Designing a minibinder against ribosomal protein uL13

This site on the large ribosomal subunit protein uL13 poses a problem of charge and shape. Its helices and strands carry many arginines and lysines, beside a long loop rich in glycine, proline and aromatic residues. A binder must pay for stripping water from these groups by offering them suitable partners.

Target sequence: MAVNVSRVIKTLGDDFTVIDASGHILGRLSSKIAKRLLNGERIVVVNAEKAVITGDKYMVFERYKEKYDRGSKEKGPYFPRHPERIFKRTVRGMLPWKSSRGRDAYRRLRVFMGVPEELQGREFEKIEDALLEKVSKTDKYVTLAEVSRYLGFRGV

Starting binder, a helical protein of 77 residues: EELDEYELLEEAFMLDDAVFYFEKWKKEGEAVDARNVLRVFRQMRDKEKKRKIAELVKDHEKEPFIRKVLREAEKLQ

Co-folded model of the target and the binder:
């Protein structure tokens, strides 16, 4: 599926921060992003598929697969397969979703795989408190791209 | 109420997921995959894409989750 990312970027204006998700622990990074969104920041995430999740590879895969298979009820949440959507869903889980404040914050977030050409020349921020190499010595982790592929997504 | 360009991009991702779940259900027959078509359909806001899902699955009313997709699609305006 091809989607015109260029058109999306053109609608952002200039008042936003670009955060490079590469090498960041997904949960930690998402928590930091959620707080900044609630404070009114507009945030664009790039390289979302390169965010990491710590833990044993197949235990992480099974945890995400359970989200896909959760419950027999028709009304439960759908769980996305696209890395951008998984990332954005993780941030959503850290926002007060039942309020307009949380939903407005969520609308200030844009998430992309890789680096859209239109953002090449922008300065990218990294959040040191969420970088795997800065906060952990573990060698057990997977990328969000690997999780997404395990769930059946073929675009990574 | 109106979707901006980024939200339309997100709706396209959801349509892709609905197609994936439907095709998987057709090949493997697991009800969980048909359920996920319904779950995606309910989360989507783009009525045109929701109608495309209904057209995609229209001949599979025997599956209860697909039947619900079709019934809910009749209510789109």
């Amino acid at each position: 599926m091809a989607v015109n990312v260029s058109r999306v970027i053109k609608t952002l204006g200039d008042d936003f921060t670009v955060i490079d998700a590469s090498g960041h622990i997904l949960g930690r990074l998402s928590s930091k992003i959620a707080k900044r969104l609630l404070n009114g920041e507009r945030i664009v995430v790039v390289n979302a598929e390169k965010a990491v999740i710590t833990g044993d590879k197949y235990m992480v895969f099974e945890r995400y697969k359970e989200k896909y298979d959760r419950g027999s009820k028709e009304k439960g949440p759908y769980f996305p397969r696209h890395p951008e959507r998984i990332f954005k869903r993780t941030v959503r889980g850290m926002l007060p979703w039942k309020s307009s404040r949380g939903r407005d914050a969520y609308r200030r977030l844009r998430v992309f795989m890789g680096v859209p050409e239109e953002l090449q020349g922008r300065e990218f921020e990294k959040i040191e408190d969420a970088l795997l190499e800065k906060v952990s010595k573990t060698d057990k982790y997977v990328t969000l791209a690997e999780v997404s592929r395990y769930l059946g997504f073929r675009g990574v | 109420e109106e979707l901006d360009e980024y939200e339309l991009l997100e709706e396209a991702f959801m349509l892709d997921d609905a197609v994936f779940y439907f095709e998987k259900w057709k090949k493997e027959g697991e009800a969980v995959d048909a359920r996920n078509v319904l779950r995606v359909f309910r989360q989507m806001r783009d009525k045109e894409k929701k109608r495309k899902i209904a057209e995609l699955v229209k001949d599979h009313e025997k599956e209860p989750f697909i039947r619900k997709v079709l019934r809910e699609a009749e209510k789109l305006q």

All structures and outcomes here are computed predictions, untested by experiment. Each mutant is made from the best design so far, called the parent. Mutated residues always belong to the binder, and the residues they contact belong to the target.

1. Glu7 goes to Lys and Phe20 to Met, both in helix 1. Glu7 forms a salt bridge with target Arg107, while Phe20 lies against Arg81 and Gly152. Grafting these mutations onto the parent is predicted to loosen its grip greatly. No reliable pose emerges. Lysine may be repelled by Arg107, though losing the ring could also matter.

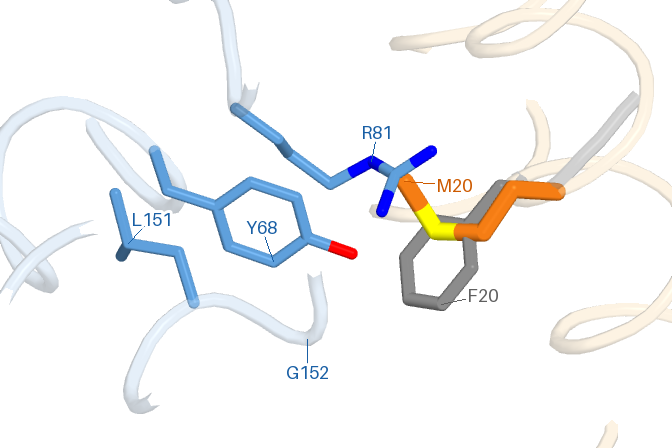
Phe20 to Met, overlaid on the parent's pose near target Tyr68, Arg81, Leu151 and Gly152, with the old side chain gray, the new one orange and target residues blue. These views use one predicted model apiece and draw its polar contacts as dashes; only those that persist from model to model count as bonds in the text.

2. Phe13 goes to Met, Arg39 to Trp and Arg42 to Phe. Phe13 touches target Met1, His82, Glu84 and Arg85. In helix 2, Arg39 hydrogen-bonds to the backbone of Arg70, Lys73 and Pro77, and Arg42 to that of Glu74. The predicted grip tightens, and this mutant becomes the parent. Met13 keeps the old contacts except Met1, Trp39 lies against Gly71, Ser72, Gly76 and Tyr78 while bonding to the Lys73 backbone, and Phe42 grazes Glu74. A broad ring may suit the exposed loop backbone, and shedding positive charge may help, but the contributions cannot be separated.

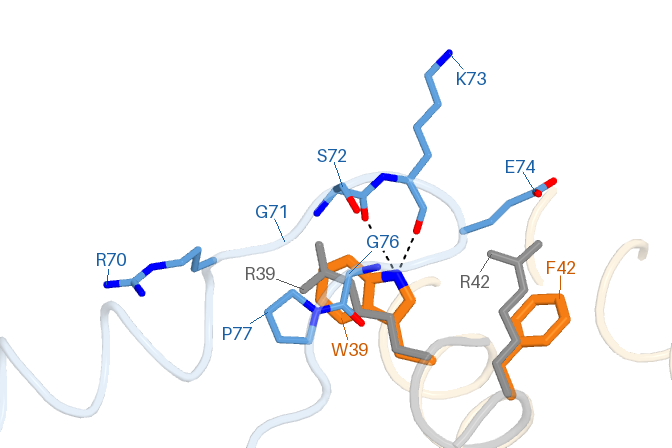
Arg39 to Trp and Arg42 to Phe, beside the target loop from Arg70 to Pro77.

3. Val32 goes to His and Asp33 to Lys, in helix 2. The old residues only brush target Asp69 and Tyr68, respectively. Predicted binding is tighter, so both mutations are carried forward. Each new side chain just reaches Asp69, and binder Trp39 gains contact with Pro77. Lysine may complement the acidic Asp69, but such faint contacts explain little.

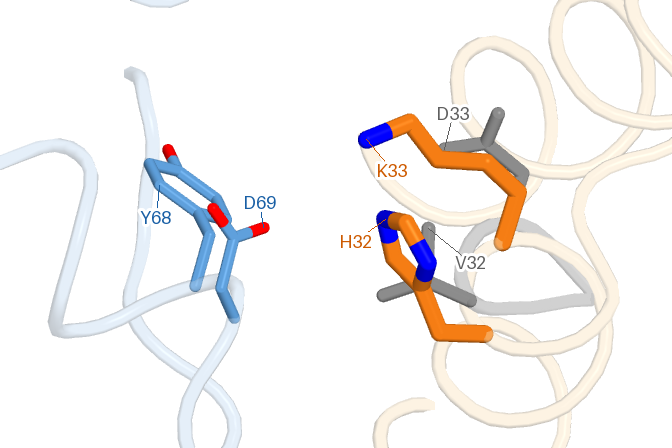
Val32 to His and Asp33 to Lys, with target Tyr68 and Asp69.

4. Tyr6 goes to Lys and Arg35 to Gln. Tyr6, in helix 1, nestles among target Val8, Lys88, Arg110 and Phe112 and hydrogen-bonds to the Val111 backbone. Arg35 only skims Tyr68 through Gly71. This mutant badly underperforms the parent in the prediction and has no dependable pose. Replacing the well-packed ring is the likelier cause.

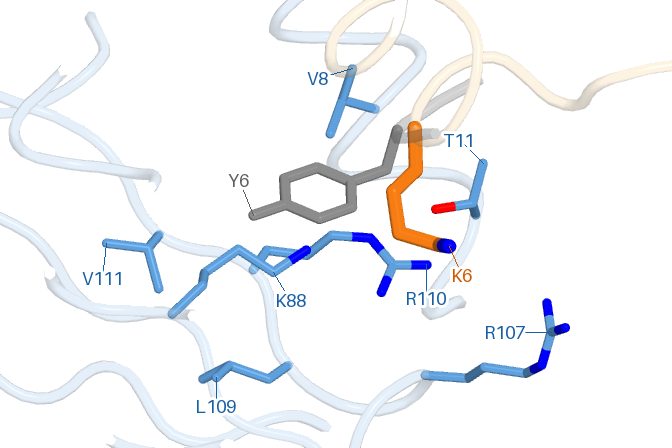
Tyr6 to Lys, with target residues including Val8, Lys88, Arg110 and Val111.

5. Tyr6 goes to Glu and Gln43 to Arg. Tyr6 occupies the niche just described, and Gln43, in helix 2, rests on target Tyr78. The result is a far looser predicted binder. Glu6 pairs with Lys88 and Arg110 but loses Phe112 and Val111, while binder Asp4 and Glu7 lose their salt bridges. Arg43 still touches Tyr78. With either charge at position 6 faring poorly, the ring's shape and hydroxyl probably matter.

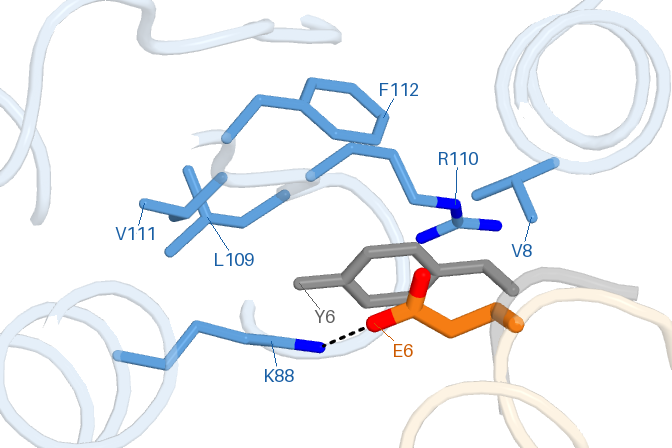
Tyr6 to Glu, with target Val8, Lys88 and Leu109 through Phe112.

6. Leu9 goes to Ser, Glu10 to Leu and Met14 to Ile, all in helix 1. Leu9 lightly touches target Val8 and its surroundings, Glu10 bridges Arg85 and Lys88, and Met14 contacts Tyr78. Next to the parent, this mutant is expected to bind much worse. Ser9 now meets Val3, Leu10 meets Lys88 and Ile14 meets Arg85. Binder Asp17 picks up Arg85, but this apparently cannot offset losses such as the Glu10 salt bridges.

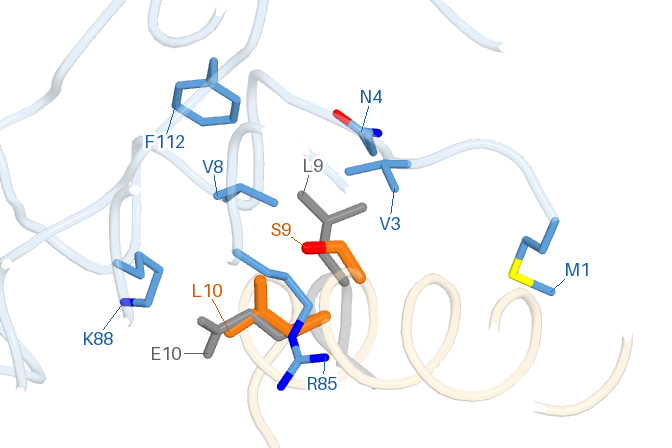
Glu10 to Leu and Leu9 to Ser, with target residues including Val3, Val8, Arg85 and Lys88.

7. Asp17 goes to Tyr and Tyr21 to Phe, in helix 1. Asp17 hydrogen-bonds to target Tyr78 and pairs with Arg81, while Tyr21 contacts Tyr68 and Tyr78. These mutations sharply loosen the modelled grip, leaving no trustworthy pose. Exchanging a small anion for a bulky neutral ring seems the more disruptive change.

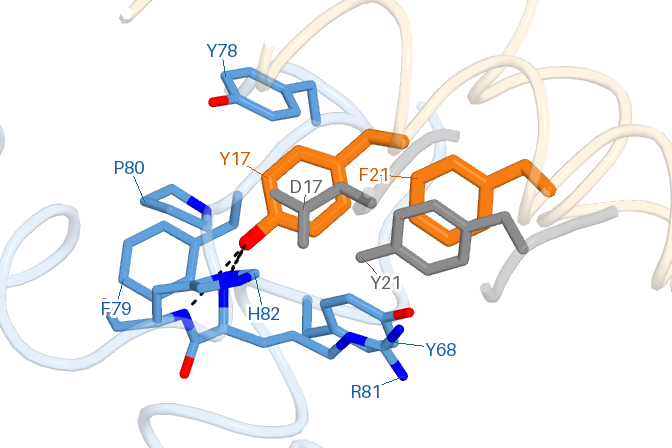
Asp17 to Tyr and Tyr21 to Phe, with target Tyr68 and Tyr78 through His82.

8. Met13 goes to Leu, Trp39 to Arg and Gln43 to Glu. Met13 touches target His82, Glu84 and Arg85, Trp39 covers Gly76 through Tyr78, and Gln43 touches Tyr78. The predicted grip neither tightens nor loosens appreciably, so the parent stays. Leu13 keeps the same partners, Arg39 bonds to the loop backbone, and Glu43 adds salt bridges to Arg89 and Arg92. Gains and losses may cancel.

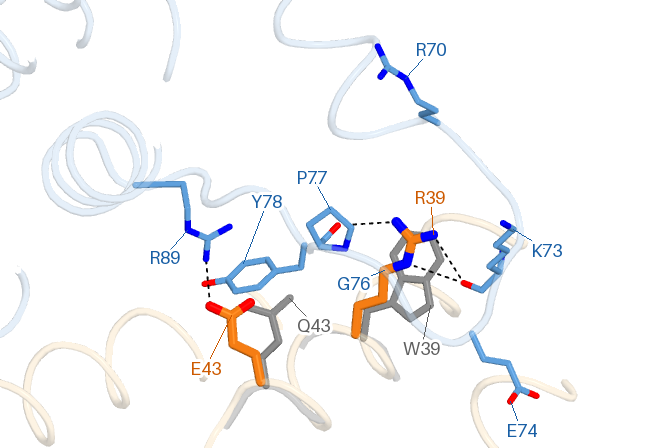
Trp39 to Arg and Gln43 to Glu, with target residues including Lys73, Pro77, Tyr78 and Arg89.

9. Glu10 goes to Ala, Asp16 to Met and Phe20 to Leu. Glu10 pairs with target Arg85 and Lys88, Asp16 engages Arg81 and His82, and Phe20 lies on Arg81 and Gly152. Binding is predicted to be far looser, and the pose is uncertain. Removing acids and a ring from helix 1 plausibly leaves this basic surface poorly partnered.

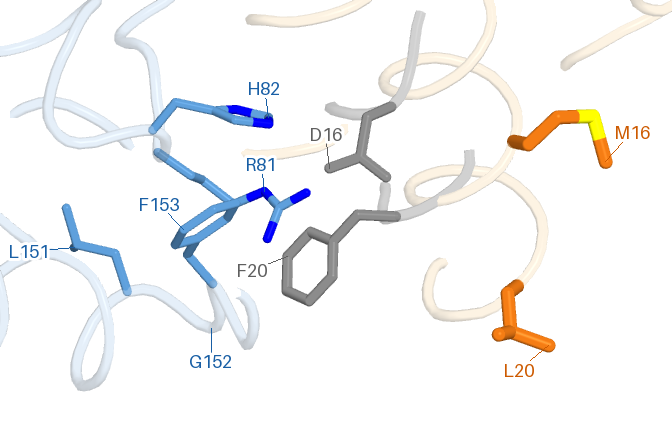
Phe20 to Leu and Asp16 to Met, overlaid on the parent's pose near target Arg81, His82 and Leu151 through Phe153.

10. Asp4 goes to Glu, Glu7 to Gln and Arg35 to Pro. Asp4, just before helix 1, bridges target Arg107 and Arg110. Glu7 also pairs with Arg107, and Arg35 skims the long loop. The mutant underperforms the parent in the prediction. Glu4 keeps only Arg110, Gln7 has no stable partner, and Pro35 grazes Ser72. Abandoning Arg107 probably costs something, and proline may strain helix 2.

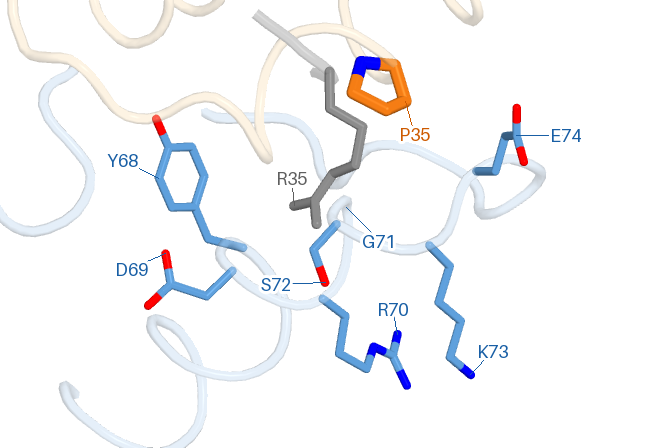
Arg35 to Pro, beside target Tyr68 through Glu74.

11. Asp4 goes to Tyr and Phe20 to Gln. Asp4 holds target Arg107 and Arg110, and Phe20 covers Arg81 and Gly152. The result is a much looser computed binder with no credible pose. Either the lost charge or the lost ring could be responsible.

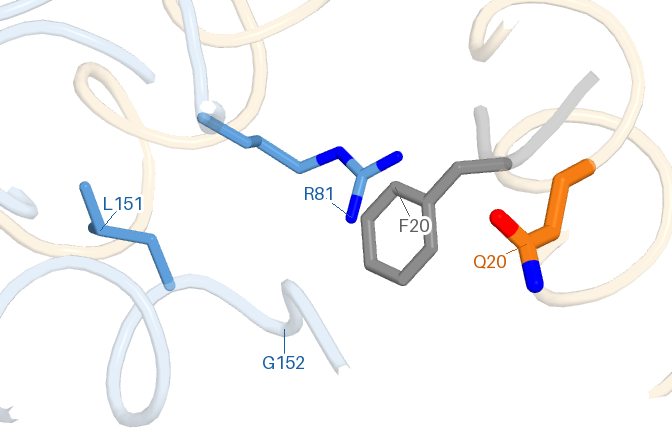
Phe20 to Gln, overlaid on the parent's pose near target Arg81, Leu151 and Gly152.

12. Tyr6 goes to Glu, Met13 to Glu and Trp39 to Arg. Tyr6 fills the niche by target Phe112, Met13 sits by Glu84, and Trp39 covers Gly76 through Tyr78. Next to the parent, predicted binding is far worse. Glu6 pairs with Arg85 and Lys88, but binder Asp4 and Glu7 again lose their salt bridges. Glu13 pairs with Arg85 yet sits near the like-charged Glu84, and Arg39 bonds to the loop backbone. Extra acids apparently help only where they fit.

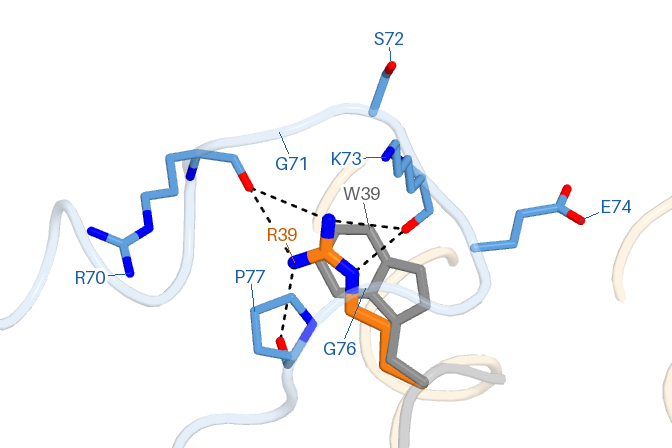
Trp39 to Arg, beside the target loop from Arg70 to Pro77.

13. Leu9 goes to Lys and Tyr21 to Phe. Leu9 brushes target Val8 and Phe112, among others, and Tyr21 contacts Tyr68 and Tyr78. These mutations greatly loosen the predicted grip. Lys9 now meets Met94 and Phe21 meets Met59, indicating a different pose. A cation near this basic surface may disfavor the original arrangement.

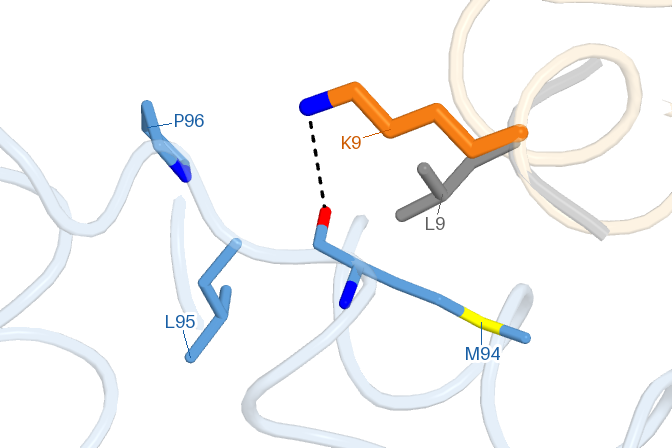
Leu9 to Lys, with the parent overlaid on the new pose near target Met94, Leu95 and Pro96.

14. Asp16 goes to Glu, Trp39 to Ser and Val40 to Ile. Asp16 engages target Arg81 and His82, Trp39 covers Gly76 through Tyr78, and Val40 touches Tyr78. The modelled grip loosens. Glu16 keeps His82 but loses Arg81, Ser39 hydrogen-bonds to Ser72 and the Gly76 backbone, and Ile40 stays on Tyr78. The missing salt bridge and reduced loop coverage are both plausible causes.

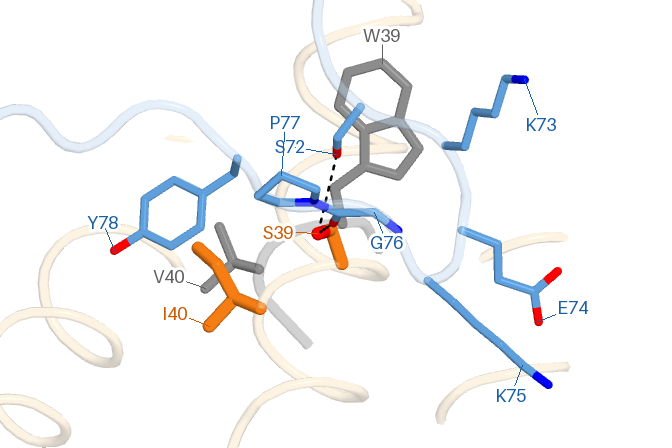
Trp39 to Ser and Val40 to Ile, beside target Ser72 through Tyr78.

15. Glu10 goes to Arg and Asp17 to Gln. Glu10 pairs with target Arg85 and Lys88, and Asp17 with Arg81 while bonding to Tyr78. Binding is expected to be far looser, and no convincing pose appears. Reversing one acid and neutralizing the other probably undermines the charge complementarity of helix 1.

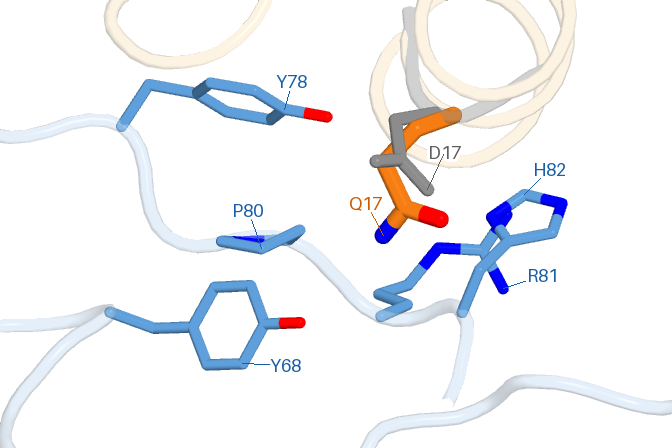
Asp17 to Gln, overlaid on the parent's pose near target Tyr68, Tyr78, Pro80, Arg81 and His82.

16. Tyr21 goes to Phe and Gln43 to Glu. Tyr21 contacts target Tyr68 and Tyr78, and Gln43 rests on Tyr78. This mutant outperforms the parent in the prediction and replaces it. Phe21 keeps Tyr68, while Glu43 keeps Tyr78 and bridges Arg85, Arg89 and Arg92. Binder Asp17 gains hydrogen bonds to His82 and the Arg81 backbone, and His32 gains one to Asp69. Glu43 is the likelier contributor, though it is never tested alone. Phe21 is evidently tolerated here, which points to the accompanying mutations in mutants 7 and 13.

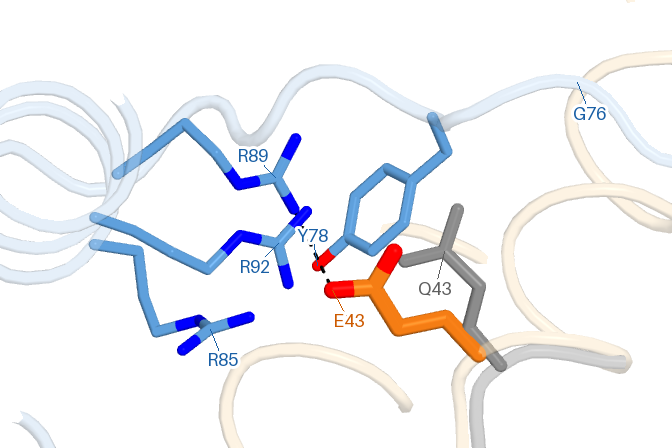
Gln43 to Glu, with target Gly76, Tyr78, Arg85, Arg89 and Arg92.

Mutant 16 is the best design overall, with a confidently modelled interface and far better predicted binding than the start. It carries Met13, Phe21, His32, Lys33, Trp39, Phe42 and Glu43.

Final binder: EELDEYELLEEAMMLDDAVFFFEKWKKEGEAHKARNVLWVFFEMRDKEKKRKIAELVKDHEKEPFIRKVLREAEKLQ

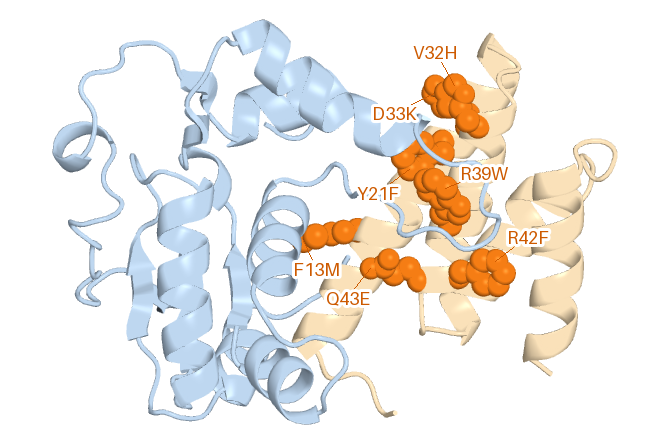
The final complex, with the target pale blue, the binder pale orange and side chains that differ from the start as orange spheres.

The predictions favor a binder with precisely placed acids: Asp4 and Glu7 facing target Arg107 and Arg110, Glu10 facing Arg85 and Lys88, Asp16 and Asp17 facing Arg81 and His82, and Glu43 facing Arg85, Arg89 and Arg92. They also favor rings, with binder Tyr6 in the niche by target Phe112, Phe20 against Arg81, Phe21 against Tyr68 and Trp39 across the long loop. Position 13, beside target Glu84, appears to suit a flexible nonpolar side chain.

The predictions disfavor charge at position 6, cations at 7, 9 and 10, and neutralizing the acids in and just before helix 1. Even lengthening Asp4 or Asp16 to Glu accompanies a lost salt bridge. Because every mutant combines several mutations, these preferences for individual positions remain inferences.